# Shaping a minibinder for probable chorismate pyruvate-lyase

Target, probable chorismate pyruvate-lyase: MTTPIPLARGWLPAAPSTLDPLRKYWLFRPGALTAGLRQLGHVRLRVLAEYPTGAPRDEADGMRIAAQSPVWVREVLMSIDGVDSVVARSLTPLRASHGVWQGMRRLLTRPLADMLYHDPGIHRSVFVCRRLAAGVPFHATAIARAPAGGPEPALWARRSAFWRAGQPLLVAECFLPAFWSLARAPVAPR

Starting minibinder, 63 residues: MRRRRYYEIIRVRDGEETPFYVTEEELEYIFEDNPSFTPFSDDDAAYFSFGDSKYFIFDIDED

A model of the two together, with the target as the first chain:
């Protein structure tokens, strides 16, 4: 059986078998991505944008809400030792951003992951991944941060939804090309 | 029970329009958290600007 049956169009519950082991590791690494990034070097976060909008269908499906529902969006860029490495895009229903997910609005330059893993009332969907392509909402954000000139790089992203009191917070993270020159699998136990 | 007031917002960025629909309470959230938003009413429309986007506001229940 080779026919894919994705629950959200184009997002896969496992890395393709032809993807190299380093990419498979980072796409499905458990836990907060920032914890892994900090083992590679000094992580700095810059907020690229925060704004209200109507949820695109791809992301609305990931949150199990209707397309065009009002959402709050946060986009950030994380660098490792000054090297732009990961772009992230997070969405939650606008009403939830003033309630159960209001902490998203108060993060400033702190990583969202620091908030998510200190609350036992939050649970996370499994990670899914995809290669970003034109037409995927996150692609526009990610490609703007890839080096200009030359062929379009392969941009791989992971995504999961966090749930608190029935309200979603969707998080997607895209590894930029320079990240792969820095990346390694952990070699130390623990 | 009173009929709920709803607003259509059209976000325009680089010529692309994204419609979404908010209640009055949700509209108030948008202005509350973004005090730099300066809603205009000029001769033609209510709108505000933020970043590279302009947001046009229409009252769905208005005559």
């Amino acid at each position: 059986m080779t026919t894919p049956i994705p629950l959200a169009r184009g997002w896969l519950p496992a890395a393709p078998s032809t993807l190299d082991p380093l990419r498979k590791y980072w796409l499905f690494r458990p836990g907060a991505l920032t914890a892994g990034l900090r083992q590679l070097g000094h992580v700095r976060l810059r907020v690229l944008a925060e704004y209200p909008t109507g949820a695109p269908r791809d992301e609305a499906d990931g949150m199990r809400i209707a397309a065009q529902s009002p959402v709050w969006v946060r986009e950030v860029l994380m660098s490792i030792d000054g090297v732009d490495s990961v772009v992230a895009r997070s969405l939650t229903p606008l009403r939830a951003s003033h309630g159960v997910w209001q902490g998203m609005r108060r993060l400033l330059t702190r990583p969202l992951a620091d908030m998510l893993y200190h609350d036992p009332g939050i649970h996370r969907s499994v990670f899914v991944c995809r290669r970003l392509a034109a037409g995927v909402p996150f692609h526009a954000t990610a490609i703007a941060r890839a080096p200009a000139g030359g062929p379009e790089p392969a941009l791989w992203a992971r995504r999961s939804a966090f749930w608190r009191a029935g309200q979603p917070l969707l998080v997607a993270e895209c590894f930029l090309p320079a990240f792969w020159s820095l990346a390694r699998a952990p070699v130390a136990p623990r | 029970m009173r009929r709920r007031r709803y607003y259509e917002i059209i976000r325009v960025r680089d010529g692309e329009e994204t419609p979404f629909y908010v209640t009055e309470e949700e509209l108030e959230y948008i202005f509350e958290d973004n005090p730099s938003f300066t809603p205009f009413s000029d001769d033609d429309a209510a709108y505000f600007s933020f970043g590279d986007s302009k947001y046009f506001i229409f009252d769905i229940d208005e005559d």

The target site combines a strand surface (Glu50 through Gly54, Gly54's neighbours Gln68 and Pro70, and Trp72) with a helical patch (Leu94, Arg95, His98 and Arg105). The binder meets the first mainly with its own strands, and the second with an acidic helix. All structures and outcomes here come from computational prediction, with no laboratory measurement.

Each variant is made from the working design, the best so far, and compared with it. Changes are always in the binder, and target residues are identified as such.

## The strands and the acidic helix

Q: With leucine in place of Arg11, leucine in place of Ile30 and tyrosine in place of Phe50, is the complex more or less stable?

A: About equally stable, by prediction, so the working design stays. Leu11 still lies against target Tyr51 and Thr53, and Leu30 against target Pro52 and Leu94. Tyr50 keeps target Tyr51 and adds target Glu50. The new side chains seem to do much the same packing as the old.

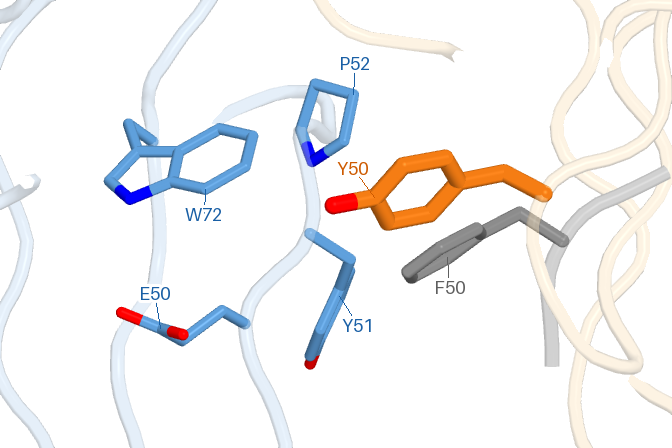
Tyrosine (orange) in place of Phe50 (gray), with target Glu50, Tyr51, Pro52 and Trp72 in blue. The close-ups each come from a single predicted structure, whose polar contacts are dashed; the text counts only contacts that most of the models share.

Q: How do leucine in place of Glu26, isoleucine in place of Asn34 and leucine in place of Phe50 alter the interaction?

A: The predicted interaction is greatly diminished, and the changes are dropped. Glu26 normally forms a salt bridge with target Arg95, Phe50 touches target Tyr51, and Asn34 has no steady partner. The variant cannot be placed reliably, so the missing charge is only a suspect.

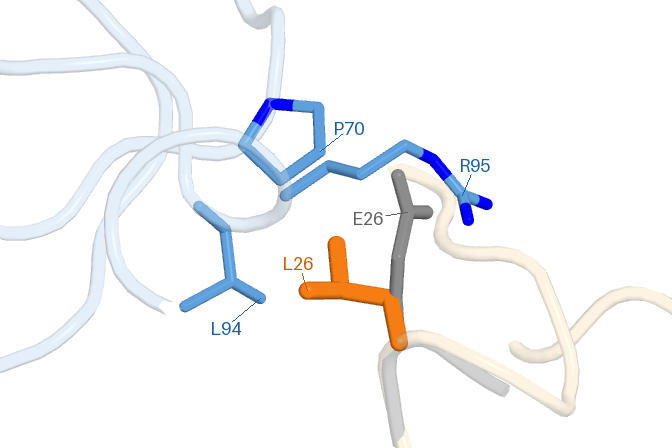
Leucine in place of Glu26, overlaid on the earlier pose, with target Pro70, Leu94 and Arg95.

Q: What is phenylalanine in place of Tyr55 likely to do to binding?

A: It is predicted to diminish it, so tyrosine stays. The ring still rests on target Pro52, but the hydrogen bond to that residue's backbone goes with the hydroxyl. New contacts elsewhere, including a salt bridge from Asp33 to target Arg106, apparently fail to compensate.

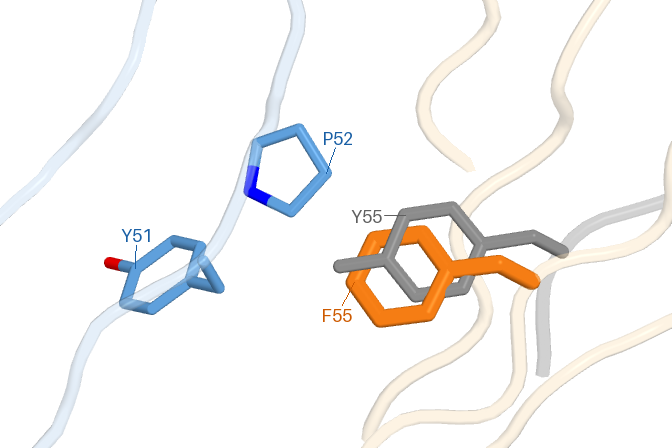
Phenylalanine in place of Tyr55, with target Tyr51 and Pro52.

Q: Does a variant with glutamate in place of Arg11, serine in place of Phe20 and tyrosine in place of Glu26 bind more tightly or more loosely?

A: Far more loosely, as modelled, and it is set aside. No dependable arrangement emerges. It lacks both the ring covering target Thr53, Gly54 and Pro70 and the acid at position 26 that pairs with target Arg95, and it reverses the charge beside target Tyr51. Any of these could contribute.

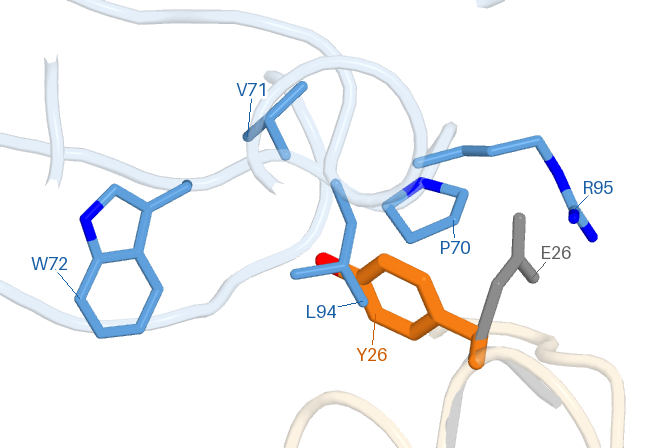
Tyrosine in place of Glu26, overlaid on the earlier pose, with target Pro70, Trp72, Leu94 and Arg95.

Q: Are tyrosine in place of Phe20, histidine in place of Glu26 and glycine in place of Phe50 worth making?

A: Probably not; predicted binding falls steeply, and none is kept. The new contacts are uncertain. Histidine cannot supply a negative charge for target Arg95, while glycine offers target Tyr51 no side chain and may loosen the binder's strand.

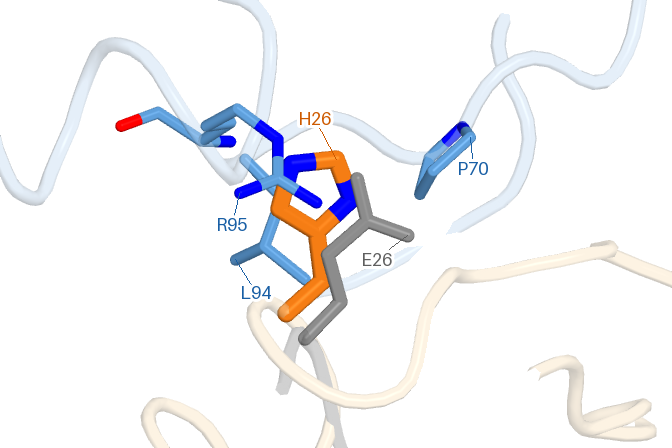
Histidine in place of Glu26, overlaid on the earlier pose, with target Pro70, Leu94 and Arg95.

Q: Is binding gained or reduced with alanine in place of Glu25?

A: Neither; predicted binding is about unchanged, and Glu25 stays. Alanine gives up a salt bridge with target Arg95. That bridge appears dispensable, perhaps because Glu26 and Thr23 also engage the same arginine.

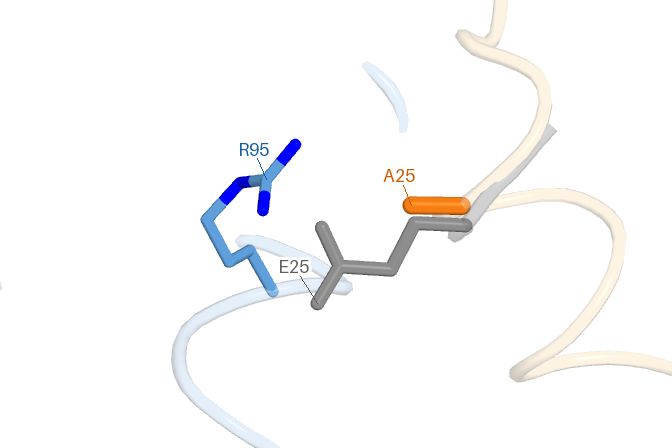
Alanine in place of Glu25, with target Arg95.

Q: If arginine goes in place of Tyr55, is the complex more or less stable?

A: Much less stable, by prediction, so the change is discarded. Tyrosine covers target Pro52 and bonds to its backbone, whereas this variant finds no convincing placement. A flexible, charged chain is probably a poor substitute for a flat ring tipped with a hydroxyl.

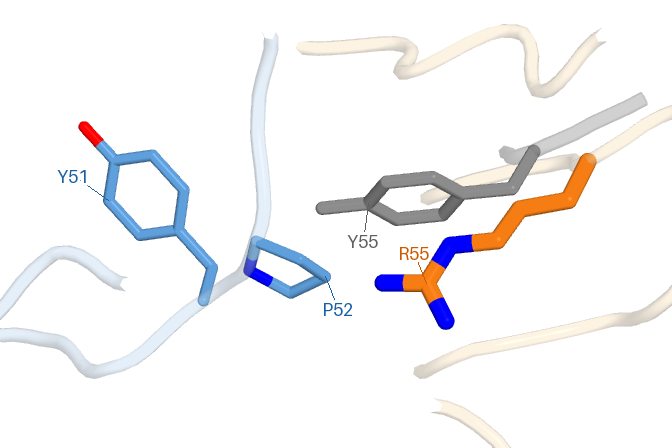
Arginine in place of Tyr55, with target Tyr51 and Pro52.

Q: How do valine in place of Glu26, glutamate in place of Asp33 and leucine in place of Phe50 affect the interaction?

A: The computed interaction is sharply diminished, and the working design stands. Valine cannot form a salt bridge with target Arg95, and a longer acid may disturb the fit Asp33 has with target His98 and Arg105. Without a trustworthy structure, these remain guesses, as does leucine's effect beside target Tyr51.

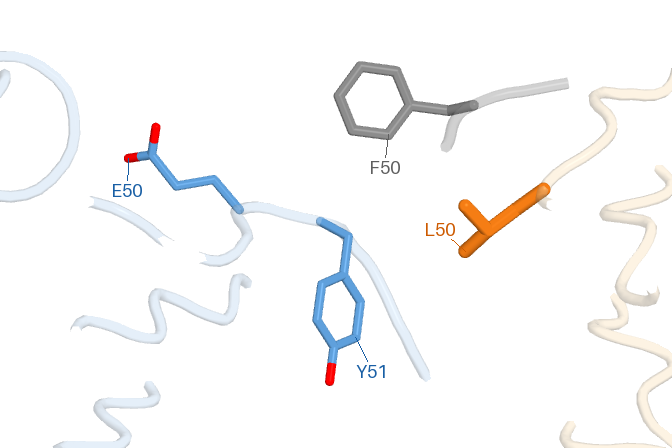
Leucine in place of Phe50, overlaid on the earlier pose, with target Glu50 and Tyr51.

Q: What are leucine in place of Phe20, glutamine in place of Glu25 and glutamine in place of Asp33 likely to do?

A: They are expected to weaken binding greatly and are dropped. The variant's position is unresolved, but it lacks the ring over target Gly54 and two acids that pair with target Arg95 and Arg105. Since alanine is tolerated at position 25, suspicion falls more on positions 20 and 33.

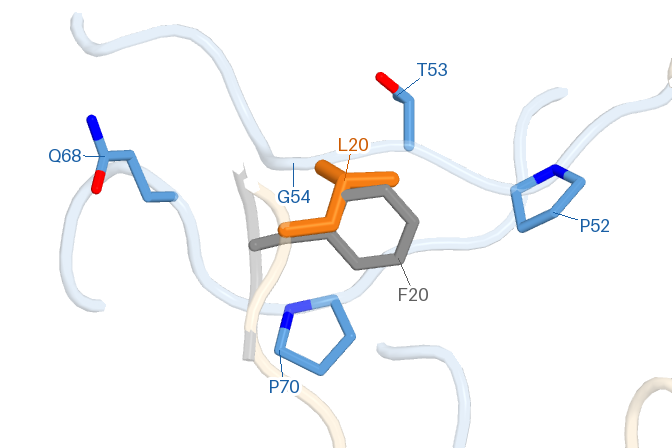
Leucine in place of Phe20, overlaid on the earlier pose, with target Thr53, Gly54 and Pro70.

Q: With tyrosine in place of Glu25, glutamate in place of Asn34 and isoleucine in place of Tyr55, is binding tighter or looser?

A: Much looser in the prediction, so nothing carries forward. Position 25 loses its bridge to target Arg95, and position 34 still has no steady partner. Ile55 touches target Pro52 without the backbone hydrogen bond, a plausible cause given the earlier single changes there.

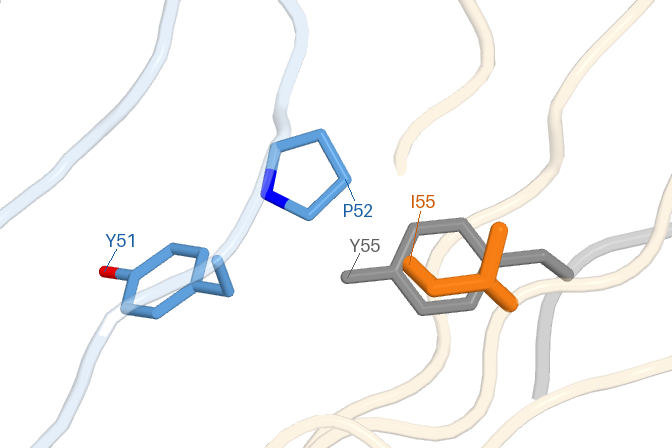
Isoleucine in place of Tyr55, with target Tyr51 and Pro52.

## Around target Tyr51 and His98

Q: Is asparagine in place of Ser53 worth making?

A: Probably, yes. A gain in binding is predicted, and Asn53 joins the working design. Serine has no lasting contact, whereas the longer asparagine reaches target Tyr51. Hydrogen bonds also appear from Arg11 to target Thr53 and, through backbone, between Tyr29 and target His98. The binder may sit more snugly overall, although Thr18 leaves target Gly54.

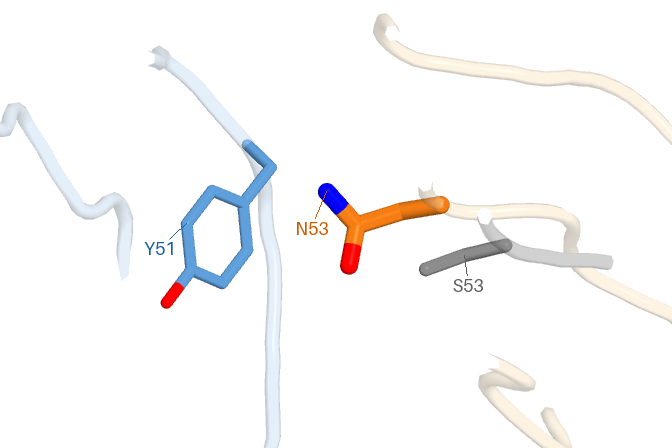
Asparagine in place of Ser53, with target Tyr51.

Q: Is binding gained or reduced with aspartate in place of Glu26, phenylalanine in place of Tyr29 and asparagine in place of Asp33?

A: Reduced, by prediction, and the changes are left out. Phe29 preserves tyrosine's contacts. Asp26 keeps the salt bridge with target Arg95 but no longer packs against it. Asn33 still bonds to target His98, yet loses target Trp72 and Arg105, salt bridge included. Both shorter reach and lost charge could matter.

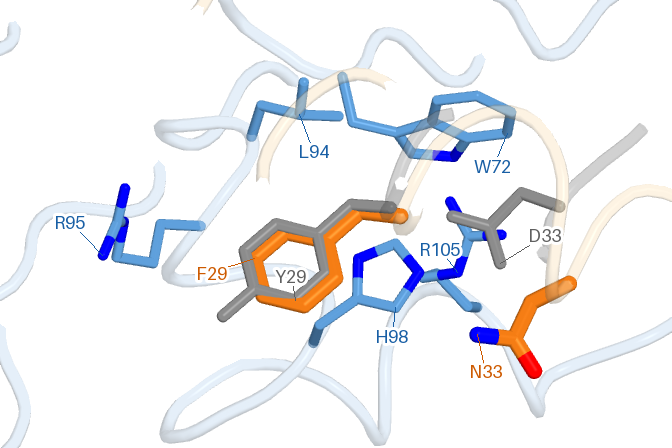
Phenylalanine in place of Tyr29 and asparagine in place of Asp33, with target Trp72, Arg95, His98 and Arg105.

Q: With lysine in place of Glu8, leucine in place of Tyr29 and proline in place of Phe40, is the complex more or less stable?

A: More stable, as computed, and all three enter the working design. Leu29 retains the contacts with target Arg95 and His98, while positions 8 and 40 have no steady contact before or after. Glu32 now touches and hydrogen-bonds to target His98, and Asp33 loses its packing against target Arg105. The smaller leucine may let the helix settle differently, but no single change can be credited.

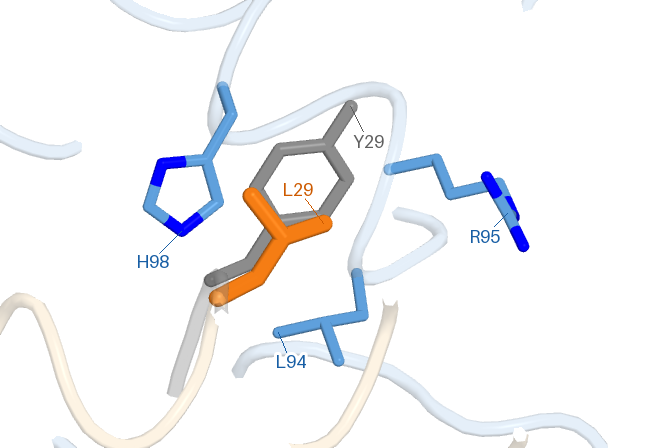
Leucine in place of Tyr29, with target Leu94, Arg95 and His98.

## Around target Pro52, Pro70 and Arg95

Q: How does lysine in place of Tyr21 alter the interaction?

A: It leaves the predicted interaction essentially unaltered, and Tyr21 stays. Tyrosine only grazes target Pro70, and lysine merely brushes target Gln68 and Pro70, suggesting a peripheral position. The hydrogen bond from Glu32 to target His98 disappears at no evident cost.

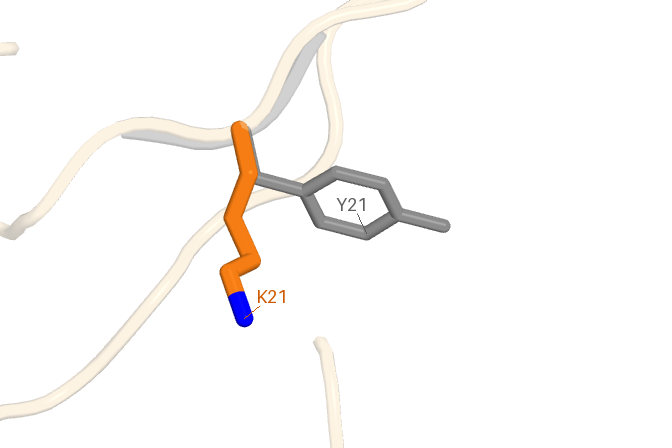
Lysine in place of Tyr21, with no target residue near enough to draw.

Q: What is aspartate in place of Tyr55 likely to do to binding?

A: It is predicted to diminish it severely, so tyrosine remains. Both the packing and the hydrogen bond at target Pro52 vanish, as does the bond from Arg11 to target Thr53. Aspartate is probably too short, and its charged carboxylate cannot donate a hydrogen bond.

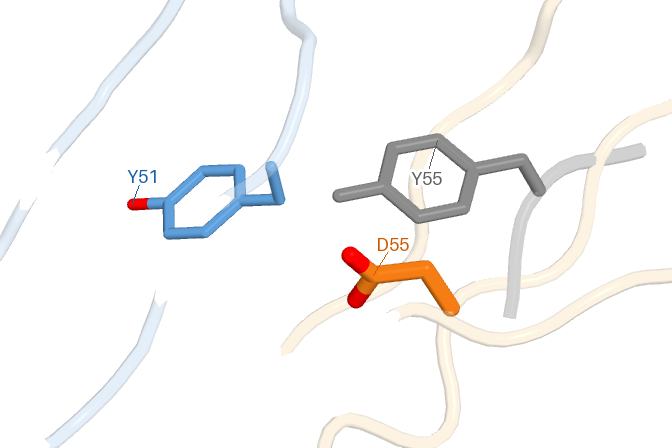
Aspartate in place of Tyr55, with the old binder overlaid on the new pose beside target Tyr51.

Q: Do aspartate in place of Val22, leucine in place of Glu25 and isoleucine in place of Glu26 make binding tighter or looser?

A: Far looser, as modelled, and they are discarded. Asp22 still meets target Pro70, Leu25 touches target Arg95, and Ile26 lies against target Pro70 and Leu94. However, the binder shifts, and target Arg95 loses its salt bridges and its hydrogen bond with Thr23. Nonpolar contact seemingly cannot replace that network, though a charge beside the proline may also hurt.

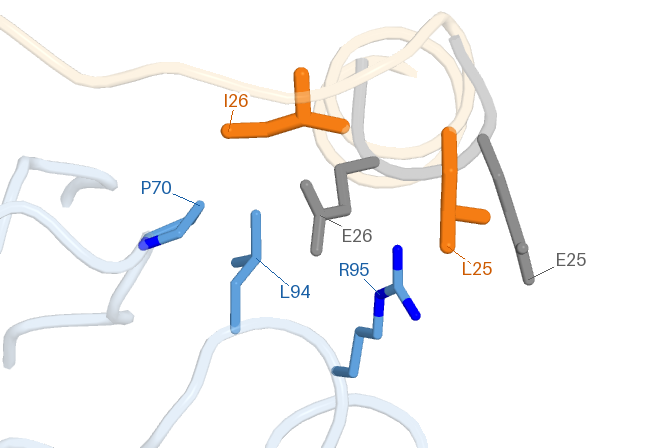
Isoleucine in place of Glu26 and leucine in place of Glu25, with target Pro70, Leu94 and Arg95.

Q: Are lysine in place of Ser49, isoleucine in place of Phe50 and leucine in place of Ile60 worthwhile?

A: Not for binding; little change is expected, and the working design stays. Positions 49 and 60 make no steady contact either way. Ile50 holds target Tyr51 and Pro52 but loses target Trp72, a contact that appears optional.

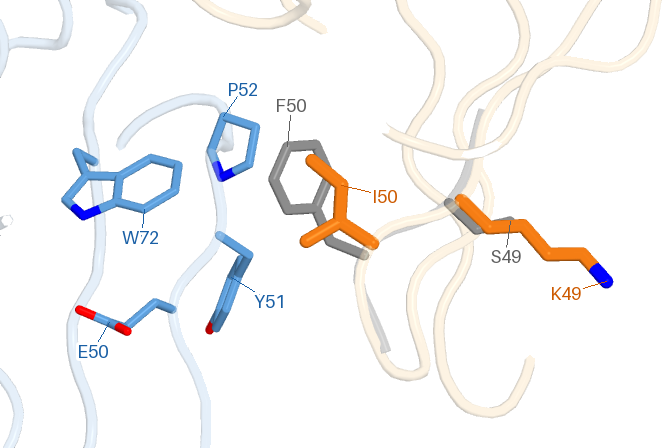
Isoleucine in place of Phe50 and lysine in place of Ser49, with target Glu50, Tyr51, Pro52 and Trp72.

Q: Is binding gained or reduced with aspartate in place of Thr23, threonine in place of Tyr47 and isoleucine in place of Phe50?

A: Neither, by prediction, so none is adopted. Asp23 trades a hydrogen bond with target Arg95 for a salt bridge, Ile50 again loses target Trp72, and position 47 remains without a steady partner. Another acid at this arginine brings no apparent benefit in this combination.

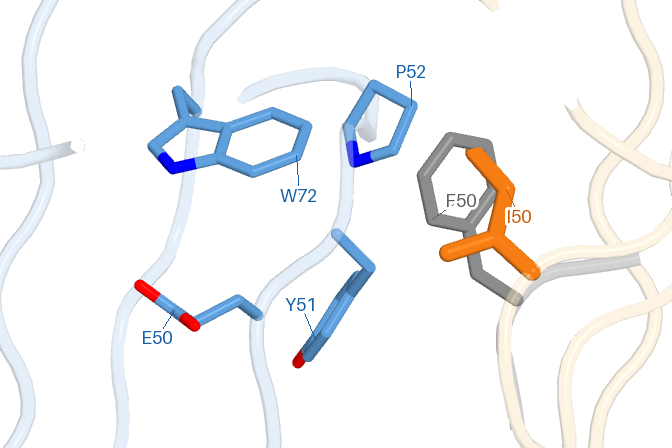
Isoleucine in place of Phe50, with target Glu50, Tyr51, Pro52 and Trp72.

## The whole interface

The best design has lysine in place of Glu8, leucine in place of Tyr29, proline in place of Phe40 and asparagine in place of Ser53. It is predicted to bind far better than the starting design, with a confidently modelled interface.

Final sequence: MRRRRYYKIIRVRDGEETPFYVTEEELELIFEDNPSFTPPSDDDAAYFSFGDNKYFIFDIDED

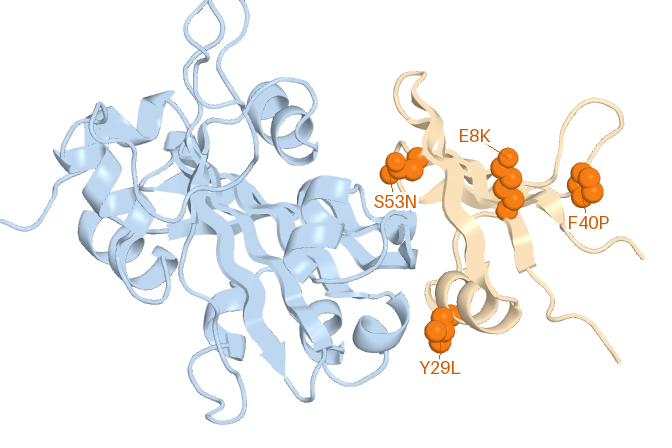
The final complex, with the target pale blue, the binder pale orange and side chains that differ from the start as orange spheres.

The predictions most clearly favor tyrosine at binder position 55, covering target Pro52 and bonding to its backbone. They also favor asparagine at 53, against target Tyr51. Evidence from combined changes supports glutamate at 26 for target Leu94 and Arg95, aspartate at 33 for target Arg105, and phenylalanine at 20 over target Thr53 and Gly54. Leucine at 29, beside target Arg95 and His98, is favored in company with Lys8 and Pro40.

There is more freedom elsewhere in the binder: position 21 tolerates lysine, 25 tolerates alanine, and 50 accepts tyrosine or isoleucine in the combinations tried. The predictions argue against replacing Tyr55, shrinking Phe20, or stripping the acids from positions 26 and 33, where they meet the target's arginines.